A leucine in one of the target's loops offers a greasy side chain among polar neighbours, with a glutamate shortly before it and a phenylalanine and a lysine shortly after. The target is a HIT family protein from Ferrovibrio sp., and the binder is an 86-residue minibinder. All structures and binding effects here are computed, and however plausible, none has been measured.

Target sequence: MTGLPHDDGCIFCKIVKGEALSFKVYEDDLSFAIMDINPFNHGHTLVLSKGHYTNLHEANEDAVAAVARTAKKIAAAVVDAVPNDGVNIVQANGPGAAQSVQHYHLHILPRRLGDNAKLNWSLTPGDHEIIAKQAADIRARL

Starting binder: GPSEPKYEISPEELQELLKKASEEFIKLYKENGLEPPKDLERDEEKGEYSPWFVEMVKKYYQNFGEDAIPKLKKMAKANIEFEKSR

A model of the two together, with the target as the first chain:
């Protein structure tokens, strides 16, 4: 707990410190899991970094890795515990992705065929020239 | 989609509900040998509860009415069980 970034005004930081109520599911040195109390579907679970990072871009790699490992563990438990036809792992980074809490986390969302989640998008054939250029542009920035 | 509260609560009623919830949950933690979350306590200097606690209690009442406290108590009990199992 000591040595990790912290923000006294962050509700997730308060939850990690035990200063705010939550339905705790899991905790280790770098990660923390709680139930979402405003769930989209039954079993909606959140996996947080223990340290305070605004989003993916600010989080260090150890925090990202810890959250990912915990998400795998928790998702397996959730799909065993709750009726489902699959599961999404969703992360919002920035206002365009509708990030509401400015503390690095991801959502585990149990899904049922025909549910109201708006995560199923249409696929269309891409323009291969544009795709090739975008691929090159991305490679140049790695 | 559109969402509307099932139950309305006045500011005065909300303060009474917050006090009741605070006292019940603090007692529950202490009876189990645990430190209560600090957001359950009213800030002595400001005379206010934390915004998180207020929002949680208000939202639960708006959706569940008189069942709000029992439902939030289940959260406190589940948290206590988790802490005791560590």
């Amino acid at each position: 707990m000591t040595g990790l970034p912290h923000d006294d005004g962050c509700i997730f930081c308060k939850i990690v410190k035990g200063e705010a109520l939550s339905f705790k599911v899991y905790e280790d040195d770098l990660s923390f899991a709680i139930m979402d109390i405003n769930p989209f579907n039954h079993g909606h679970t959140l996996v947080l970094s223990k340290g305070h990072y605004t989003n993916l871009h600010e989080a260090n790699e150890d925090a990202v890795a810890a959250v990912a490992r915990t998400a795998k563990k928790i998702a397996a438990a959730v799909v065993d515990a709750v009726p489902n036809d699959g599961v999404n792992i969703v992360q919002a980074n920035g206002p365009g992705a509708a990030q509401s809490v400015q503390h690095y986390h991801l959502h585990i969302l149990p899904r049922r065929l025909g549910d109201n989640a708006k995560l199923n998008w249409s696929l269309t054939p891409g323009d291969h020239e544009i795709i090739a250029k975008q691929a090159a542009d991305i490679r140049a920035r790695l | 989609g559109p969402s509307e509260p099932k139950y309305e609560i006045s500011p005065e009623e909300l303060q009474e509900l917050l006090k009741k919830a605070s006292e019940e949950f603090i007692k529950l933690y202490k009876e189990n040998g645990l430190e209560p979350p600090k957001d359950l306590e009213r800030d002595e200097e400001k005379g206010e509860y934390s915004p998180w606690f207020v929002e949680m209690v208000k939202k639960y009442y708006q959706n569940f009415g008189e069942d709000a406290i029992p439902k939030l108590k289940k959260m406190a009990k589940a948290n206590i069980e988790f802490e005791k199992s560590r």

Each round mutates the best design so far and is compared with it. The starting binder has no reliably modelled position on the target.

## Round 1: Ala78Ser

Ala78Ser, in the binder's third helix, ranks far higher. The binder now settles into a defined pose, with Ser78 against target Phe23. Serine stays small while adding a hydroxyl, but this contact alone does not explain so large an effect. The mutation is carried forward.

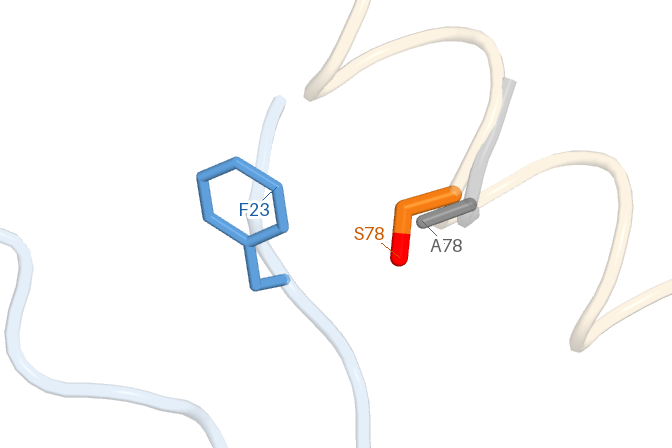
Ala78Ser beside target Phe23, with the old side chain gray, the new one orange and target residues blue. Throughout, dashed lines are the polar contacts of just the one model drawn; the description keeps to bonds found in a majority of the models.

## Round 2: Tyr60Glu and Glu83Lys

With Tyr60Glu and Glu83Lys, predicted binding is much weaker. Binder Tyr60 rests on target Ile37 and binder Glu83 forms a salt bridge with target Lys24, whereas the variant cannot be placed reliably. One mutation puts charge by a hydrophobic residue and the other sets lysine against lysine, so either could be responsible.

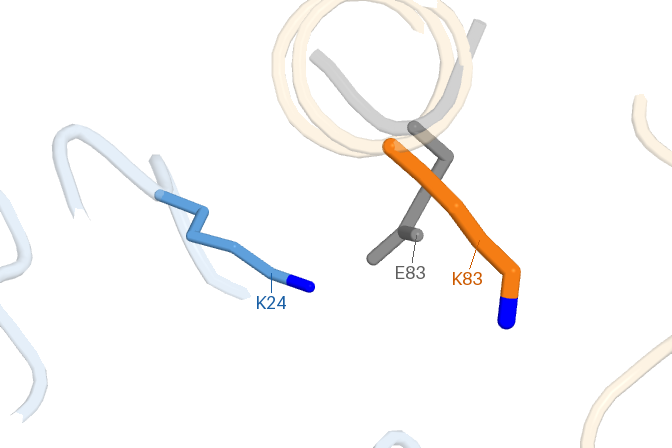
Glu83Lys near target Lys24, with the variant laid onto the earlier design's pose.

## Round 3: Pro37Tyr and Glu83Leu

Pro37Tyr with Glu83Leu is far less likely to bind, by the model. Binder Pro37, in a loop, normally lies against target Glu19 and Ala20, but the pose is now uncertain. Tyrosine may be too bulky there, and leucine cannot pair with the charge of target Lys24.

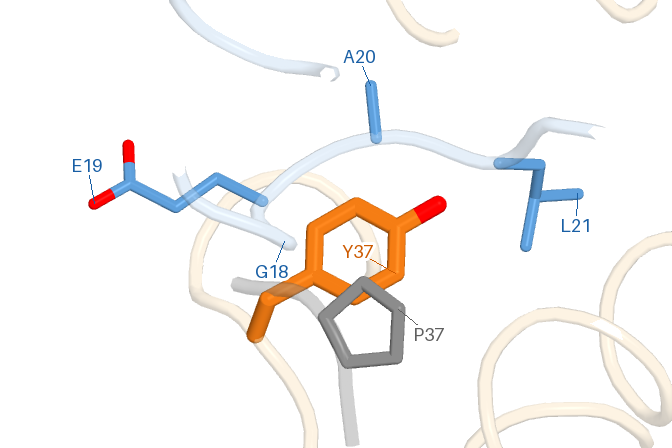
Pro37Tyr with target Gly18, Glu19, Ala20 and Leu21.

## Round 4: Trp52Arg

Trp52Arg, in the second helix, is expected to reduce affinity. The tryptophan covers target Ile11 and Lys14. Arginine retains Ile11 and hydrogen-bonds to the backbone of target Leu21, but leaves Lys14, and binder Met56 slips off Leu21. A positive side chain is plausibly a poor neighbour for that lysine.

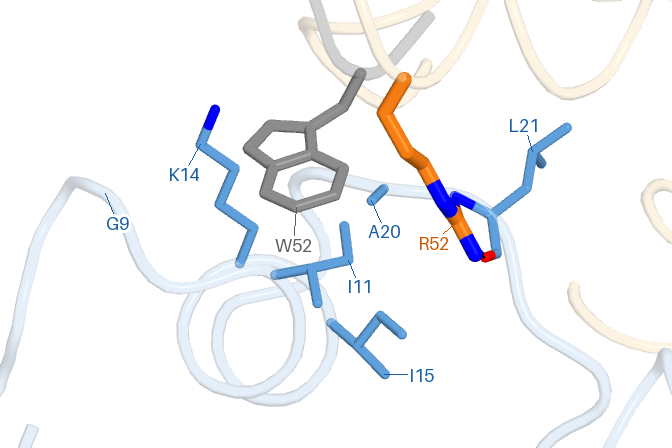
Trp52Arg among target Gly9, Ile11, Lys14, Ile15, Ala20 and Leu21.

## Round 5: Met56Leu and Lys74Val

Together, Met56Leu and Lys74Val make predicted binding much stronger. Binder Lys74 only grazes target Phe23, whereas valine packs against the ring. Position 56 actually loses contact, going from methionine resting on target Leu21 to leucine just brushing Leu21 and Ile37. A hydrophobic partner for Phe23 is the likelier explanation, though neither mutation is tested alone. Both are kept.

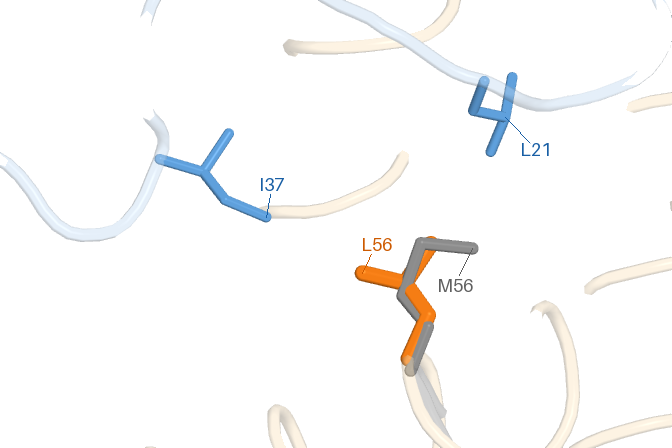
Met56Leu beside target Leu21 and Ile37.

## Round 6: Asp39Gly and Ala76Glu

The pair Asp39Gly and Ala76Glu ranks far lower. Binder Asp39 forms a salt bridge with target Lys14, lies against Glu19 and Ala20, and shares a backbone hydrogen bond with Glu19. Glycine holds none of these. Glu76 presses on target Leu21, while binder Phe25 and Tyr29 come away from it. Both a loosened loop and a charge beside the leucine could contribute.

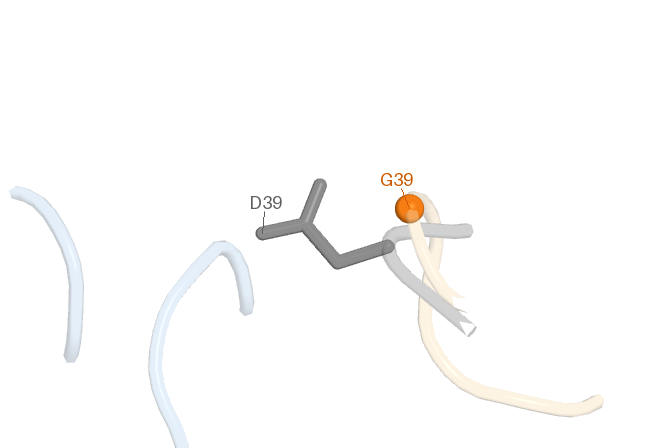
Asp39Gly, with the old binder laid onto the new pose and no target residue close enough to draw.

## Round 7: Phe82Leu and Glu83Gln

Phe82Leu plus Glu83Gln is predicted to be severely damaging. Binder Phe82 spreads across target Lys24, Val25 and Tyr26, where the loop becomes a strand. The variant has no dependable pose. Leucine lacks the broad ring and glutamine lacks the charge for Lys24, so two mild-looking changes may together release this end of the helix.

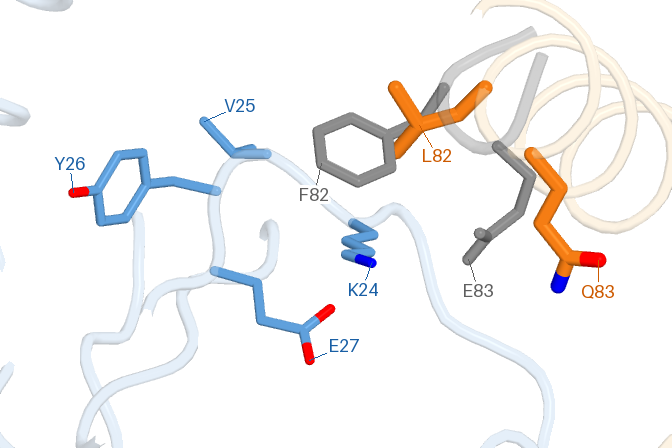
Phe82Leu and Glu83Gln with target Lys24, Val25, Tyr26 and Glu27.

## Round 8: Leu56Phe

Leu56Phe ranks lower. Like leucine, phenylalanine only skims target Leu21 and Ile37. Elsewhere, binder Pro37 and Asp39 lose target Ala20 as Trp52 gains it, and binder Leu40 loses target Leu21. The larger ring appears to displace the binder's loop without improving its own packing.

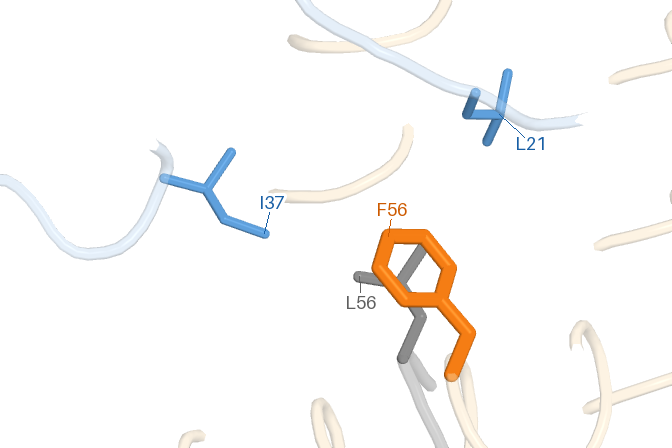
Leu56Phe beside target Leu21 and Ile37.

## Round 9: Pro37Arg and Met75Leu

Predicted binding falls sharply with Pro37Arg and Met75Leu. Binder Met75 reaches target Leu21, Ser22, Phe23 and Ile37, but the shorter leucine misses Ile37. Arg37 trades proline's packing for a hydrogen bond to the backbone of target Gly18. The neighbouring binder residues suffer too: Lys38 leaves target Glu19, and Asp39 loses its salt bridge to target Lys14.

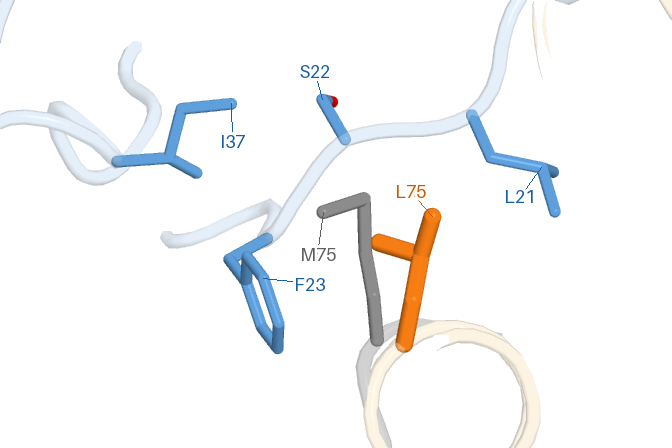
Met75Leu with target Leu21, Ser22, Phe23 and Ile37.

## Round 10: Phe25Leu and Met75Glu

Phe25Leu with Met75Glu is expected to reduce affinity greatly. In the binder's first helix, Phe25 packs against target Leu21, which the leucine scarcely reaches. Glu75 gains a hydrogen bond to the backbone of target Ser22 but loses target Ile37. Thinner packing and a charge in a largely hydrophobic spot probably outweigh that bond.

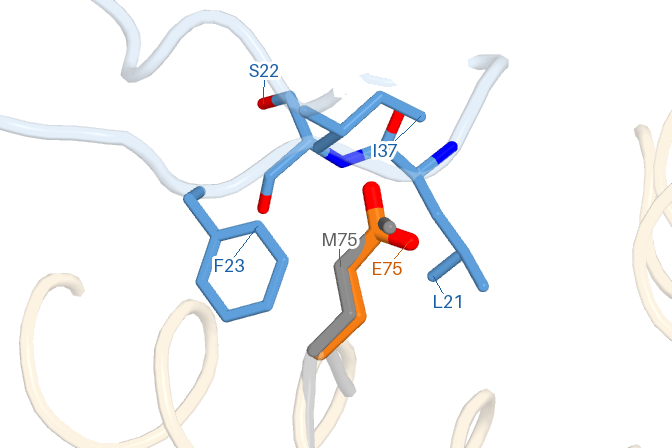
Met75Glu with target Leu21, Ser22, Phe23 and Ile37.

## Round 11: Leu40Pro and Phe82Met

The model finds Leu40Pro with Phe82Met much less likely to bind. Binder Leu40's contact with target Leu21 and Phe82's contact with the strand give way to an unsettled pose. Proline could distort the binder's loop, and methionine offers no flat aromatic face, but their effects cannot be separated.

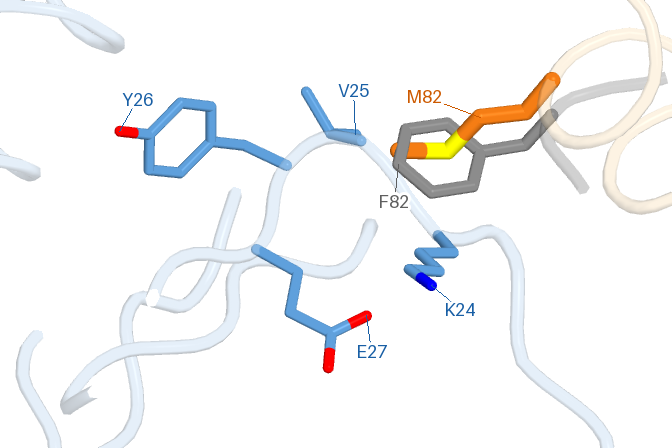
Phe82Met with target Lys24, Val25, Tyr26 and Glu27.

## Round 12: Phe82Trp and Arg86Leu

Phe82Trp and Arg86Leu are predicted to be tolerated, with little net change. Tryptophan retains target Lys24, Val25 and Tyr26 and extends to Glu27. Leu86 gives up arginine's salt bridge to Glu27, along with its unfavorable closeness to Lys24. Binder Glu83 also loses its bridge to Lys24, while binder Asn79 gains hydrogen bonds to that lysine and the backbone of target Ser22. Gains and losses may cancel, and the best design so far stands.

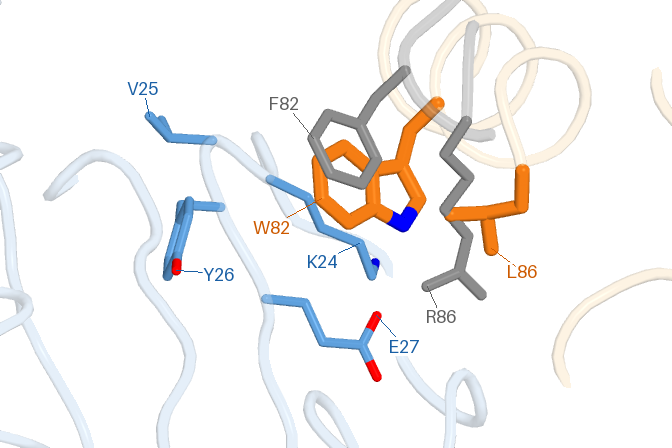
Phe82Trp and Arg86Leu with target Lys24, Val25, Tyr26 and Glu27.

## Round 13: Glu83Ile

Glu83Ile on its own ranks far lower. The salt bridge to target Lys24 disappears, isoleucine finds no lasting contact, and binder Pro37 loses target Ala20. This isolates the value of the glutamate. Round 12 may have survived losing the same bridge because binder Asn79 supplied another polar partner for the lysine.

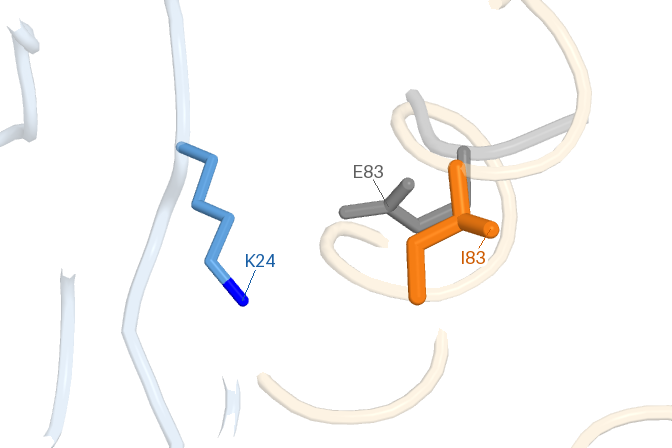
Glu83Ile near target Lys24.

## Round 14: Tyr29Phe and Trp52Asp

Tyr29Phe with Trp52Asp is expected to enhance affinity. Binder Phe29 lies on target Leu21 just as the tyrosine does. Asp52 keeps target Ile11 and replaces tryptophan's packing on target Lys14 with a salt bridge, while binder Asn79 gains a hydrogen bond to the backbone of target Ser22. Set beside the arginine of round 4, this suggests that negative charge suits position 52, although Phe29 may share the credit. Both mutations carry forward.

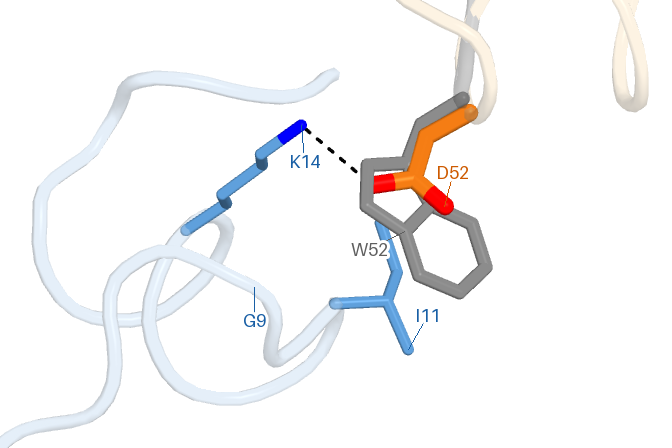
Trp52Asp with target Gly9, Ile11 and Lys14.

## Round 15: Ser78Ala and Phe82Lys

After Ser78Ala and Phe82Lys, predicted binding is far weaker. Binder Ser78 on target Phe23 and Phe82 on the strand are replaced, and no convincing pose remains. The first mutation undoes round 1, and the second removes the ring and brings positive charge near target Lys24. Either might be enough.

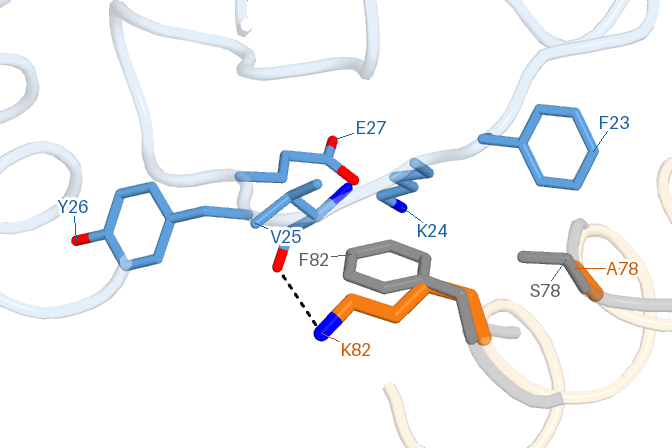
Phe82Lys and Ser78Ala with target Phe23, Lys24, Val25, Tyr26 and Glu27.

## Round 16: Pro37Arg and Ser50Gln

Pro37Arg combined with Ser50Gln is predicted to be highly damaging. Arg37 again bonds to the backbone of target Gly18 and now lies on Leu21, which binder Phe29 vacates. Gln50 loses serine's faint contact with target Lys14. As in round 9, binder Lys38 leaves target Glu19 and the Asp39 salt bridge breaks. The repetition suggests that proline holds this loop in shape.

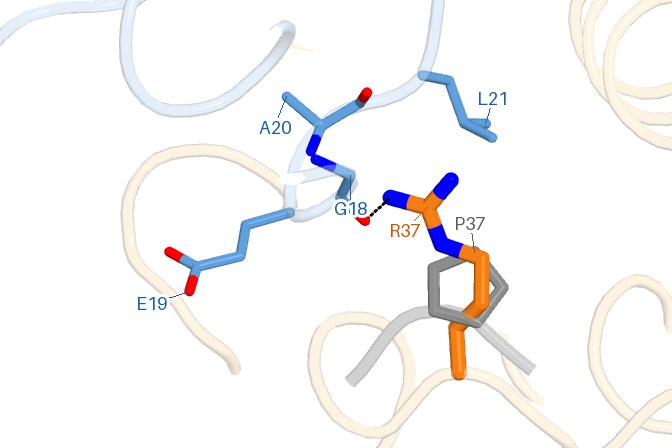
Pro37Arg with target Gly18, Glu19, Ala20 and Leu21, with the old binder laid onto the new pose.

## Round 17: Asn79Gln and Arg86Lys

Asn79Gln with Arg86Lys ranks about level with the best design so far. Glutamine preserves the hydrogen bond to the backbone of target Ser22 and adds packing on Leu21 and Lys24. Lysine preserves the salt bridge to target Glu27. The extra contact brings no clear predicted gain, and neither mutation is kept.

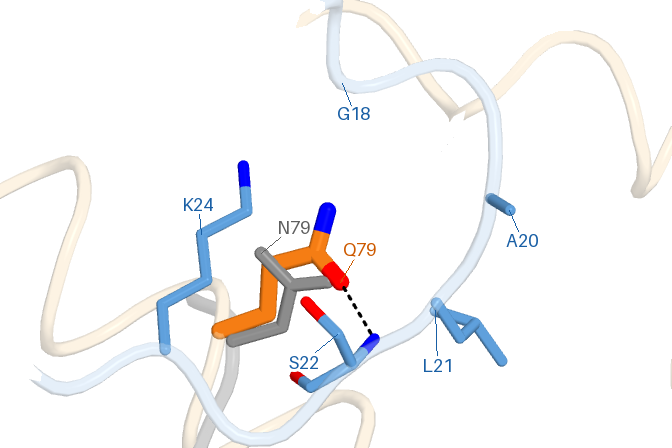
Asn79Gln with target Gly18, Ala20, Leu21, Ser22 and Lys24.

## Round 18: Phe82Tyr and Arg86Lys

Phe82Tyr and Arg86Lys leave predicted binding essentially unchanged. Tyrosine covers target Lys24, Val25 and Tyr26 as phenylalanine does and adds a hydrogen bond to the backbone of Glu27, whose side chain pairs with binder Lys86. Keeping the ring and the charge appears sufficient. The pair is not adopted.

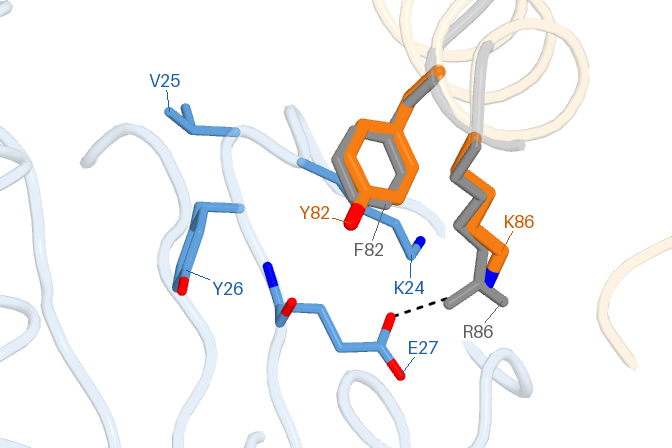
Phe82Tyr and Arg86Lys with target Lys24, Val25, Tyr26 and Glu27.

## The resulting design

The best design overall comes from round 14 and carries Tyr29Phe, Trp52Asp, Met56Leu, Lys74Val and Ala78Ser. It ranks far higher than the start, and its interface is predicted with confidence.

Final binder: GPSEPKYEISPEELQELLKKASEEFIKLFKENGLEPPKDLERDEEKGEYSPDFVELVKKYYQNFGEDAIPKLKVMAKSNIEFEKSR

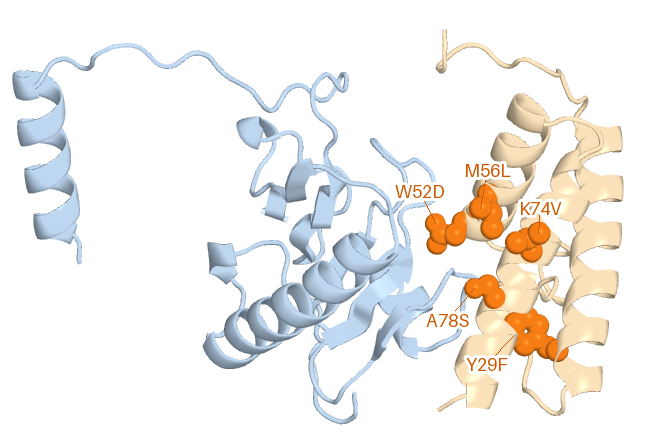
The whole final complex, with the target pale blue, the binder pale orange and side chains that differ from the start as orange spheres.

The predictions favor hydrophobic cover for the target's loop. Binder Phe25, Phe29, Leu40 and Met75 surround target Leu21, with the long methionine also reaching target Ile37. Compact Val74 and Ser78 meet target Phe23. At binder position 82 they favor an aromatic ring over target Lys24, Val25 and Tyr26: phenylalanine, tyrosine and tryptophan all appear in designs that hold their rank, while leucine, methionine and lysine appear only in paired mutations that lose the pose.

Around this packing, the predictions favor complementary charge: binder Asp39 and Asp52 for target Lys14, and binder Glu83 for target Lys24. A positive residue at binder position 86 pairs with target Glu27 but seems less essential. An amide at binder position 79 bonds to the backbone of target Ser22, and binder Pro37 appears to set up Lys38 and Asp39 for backbone bonding with target Glu19.

They disfavor arginine at binder position 52, a bulky ring at 56 and loss of the acid at 83. On the less direct evidence of paired mutations, they also argue against replacing binder Pro37, Asp39 or Met75, even where the replacement makes a new hydrogen bond.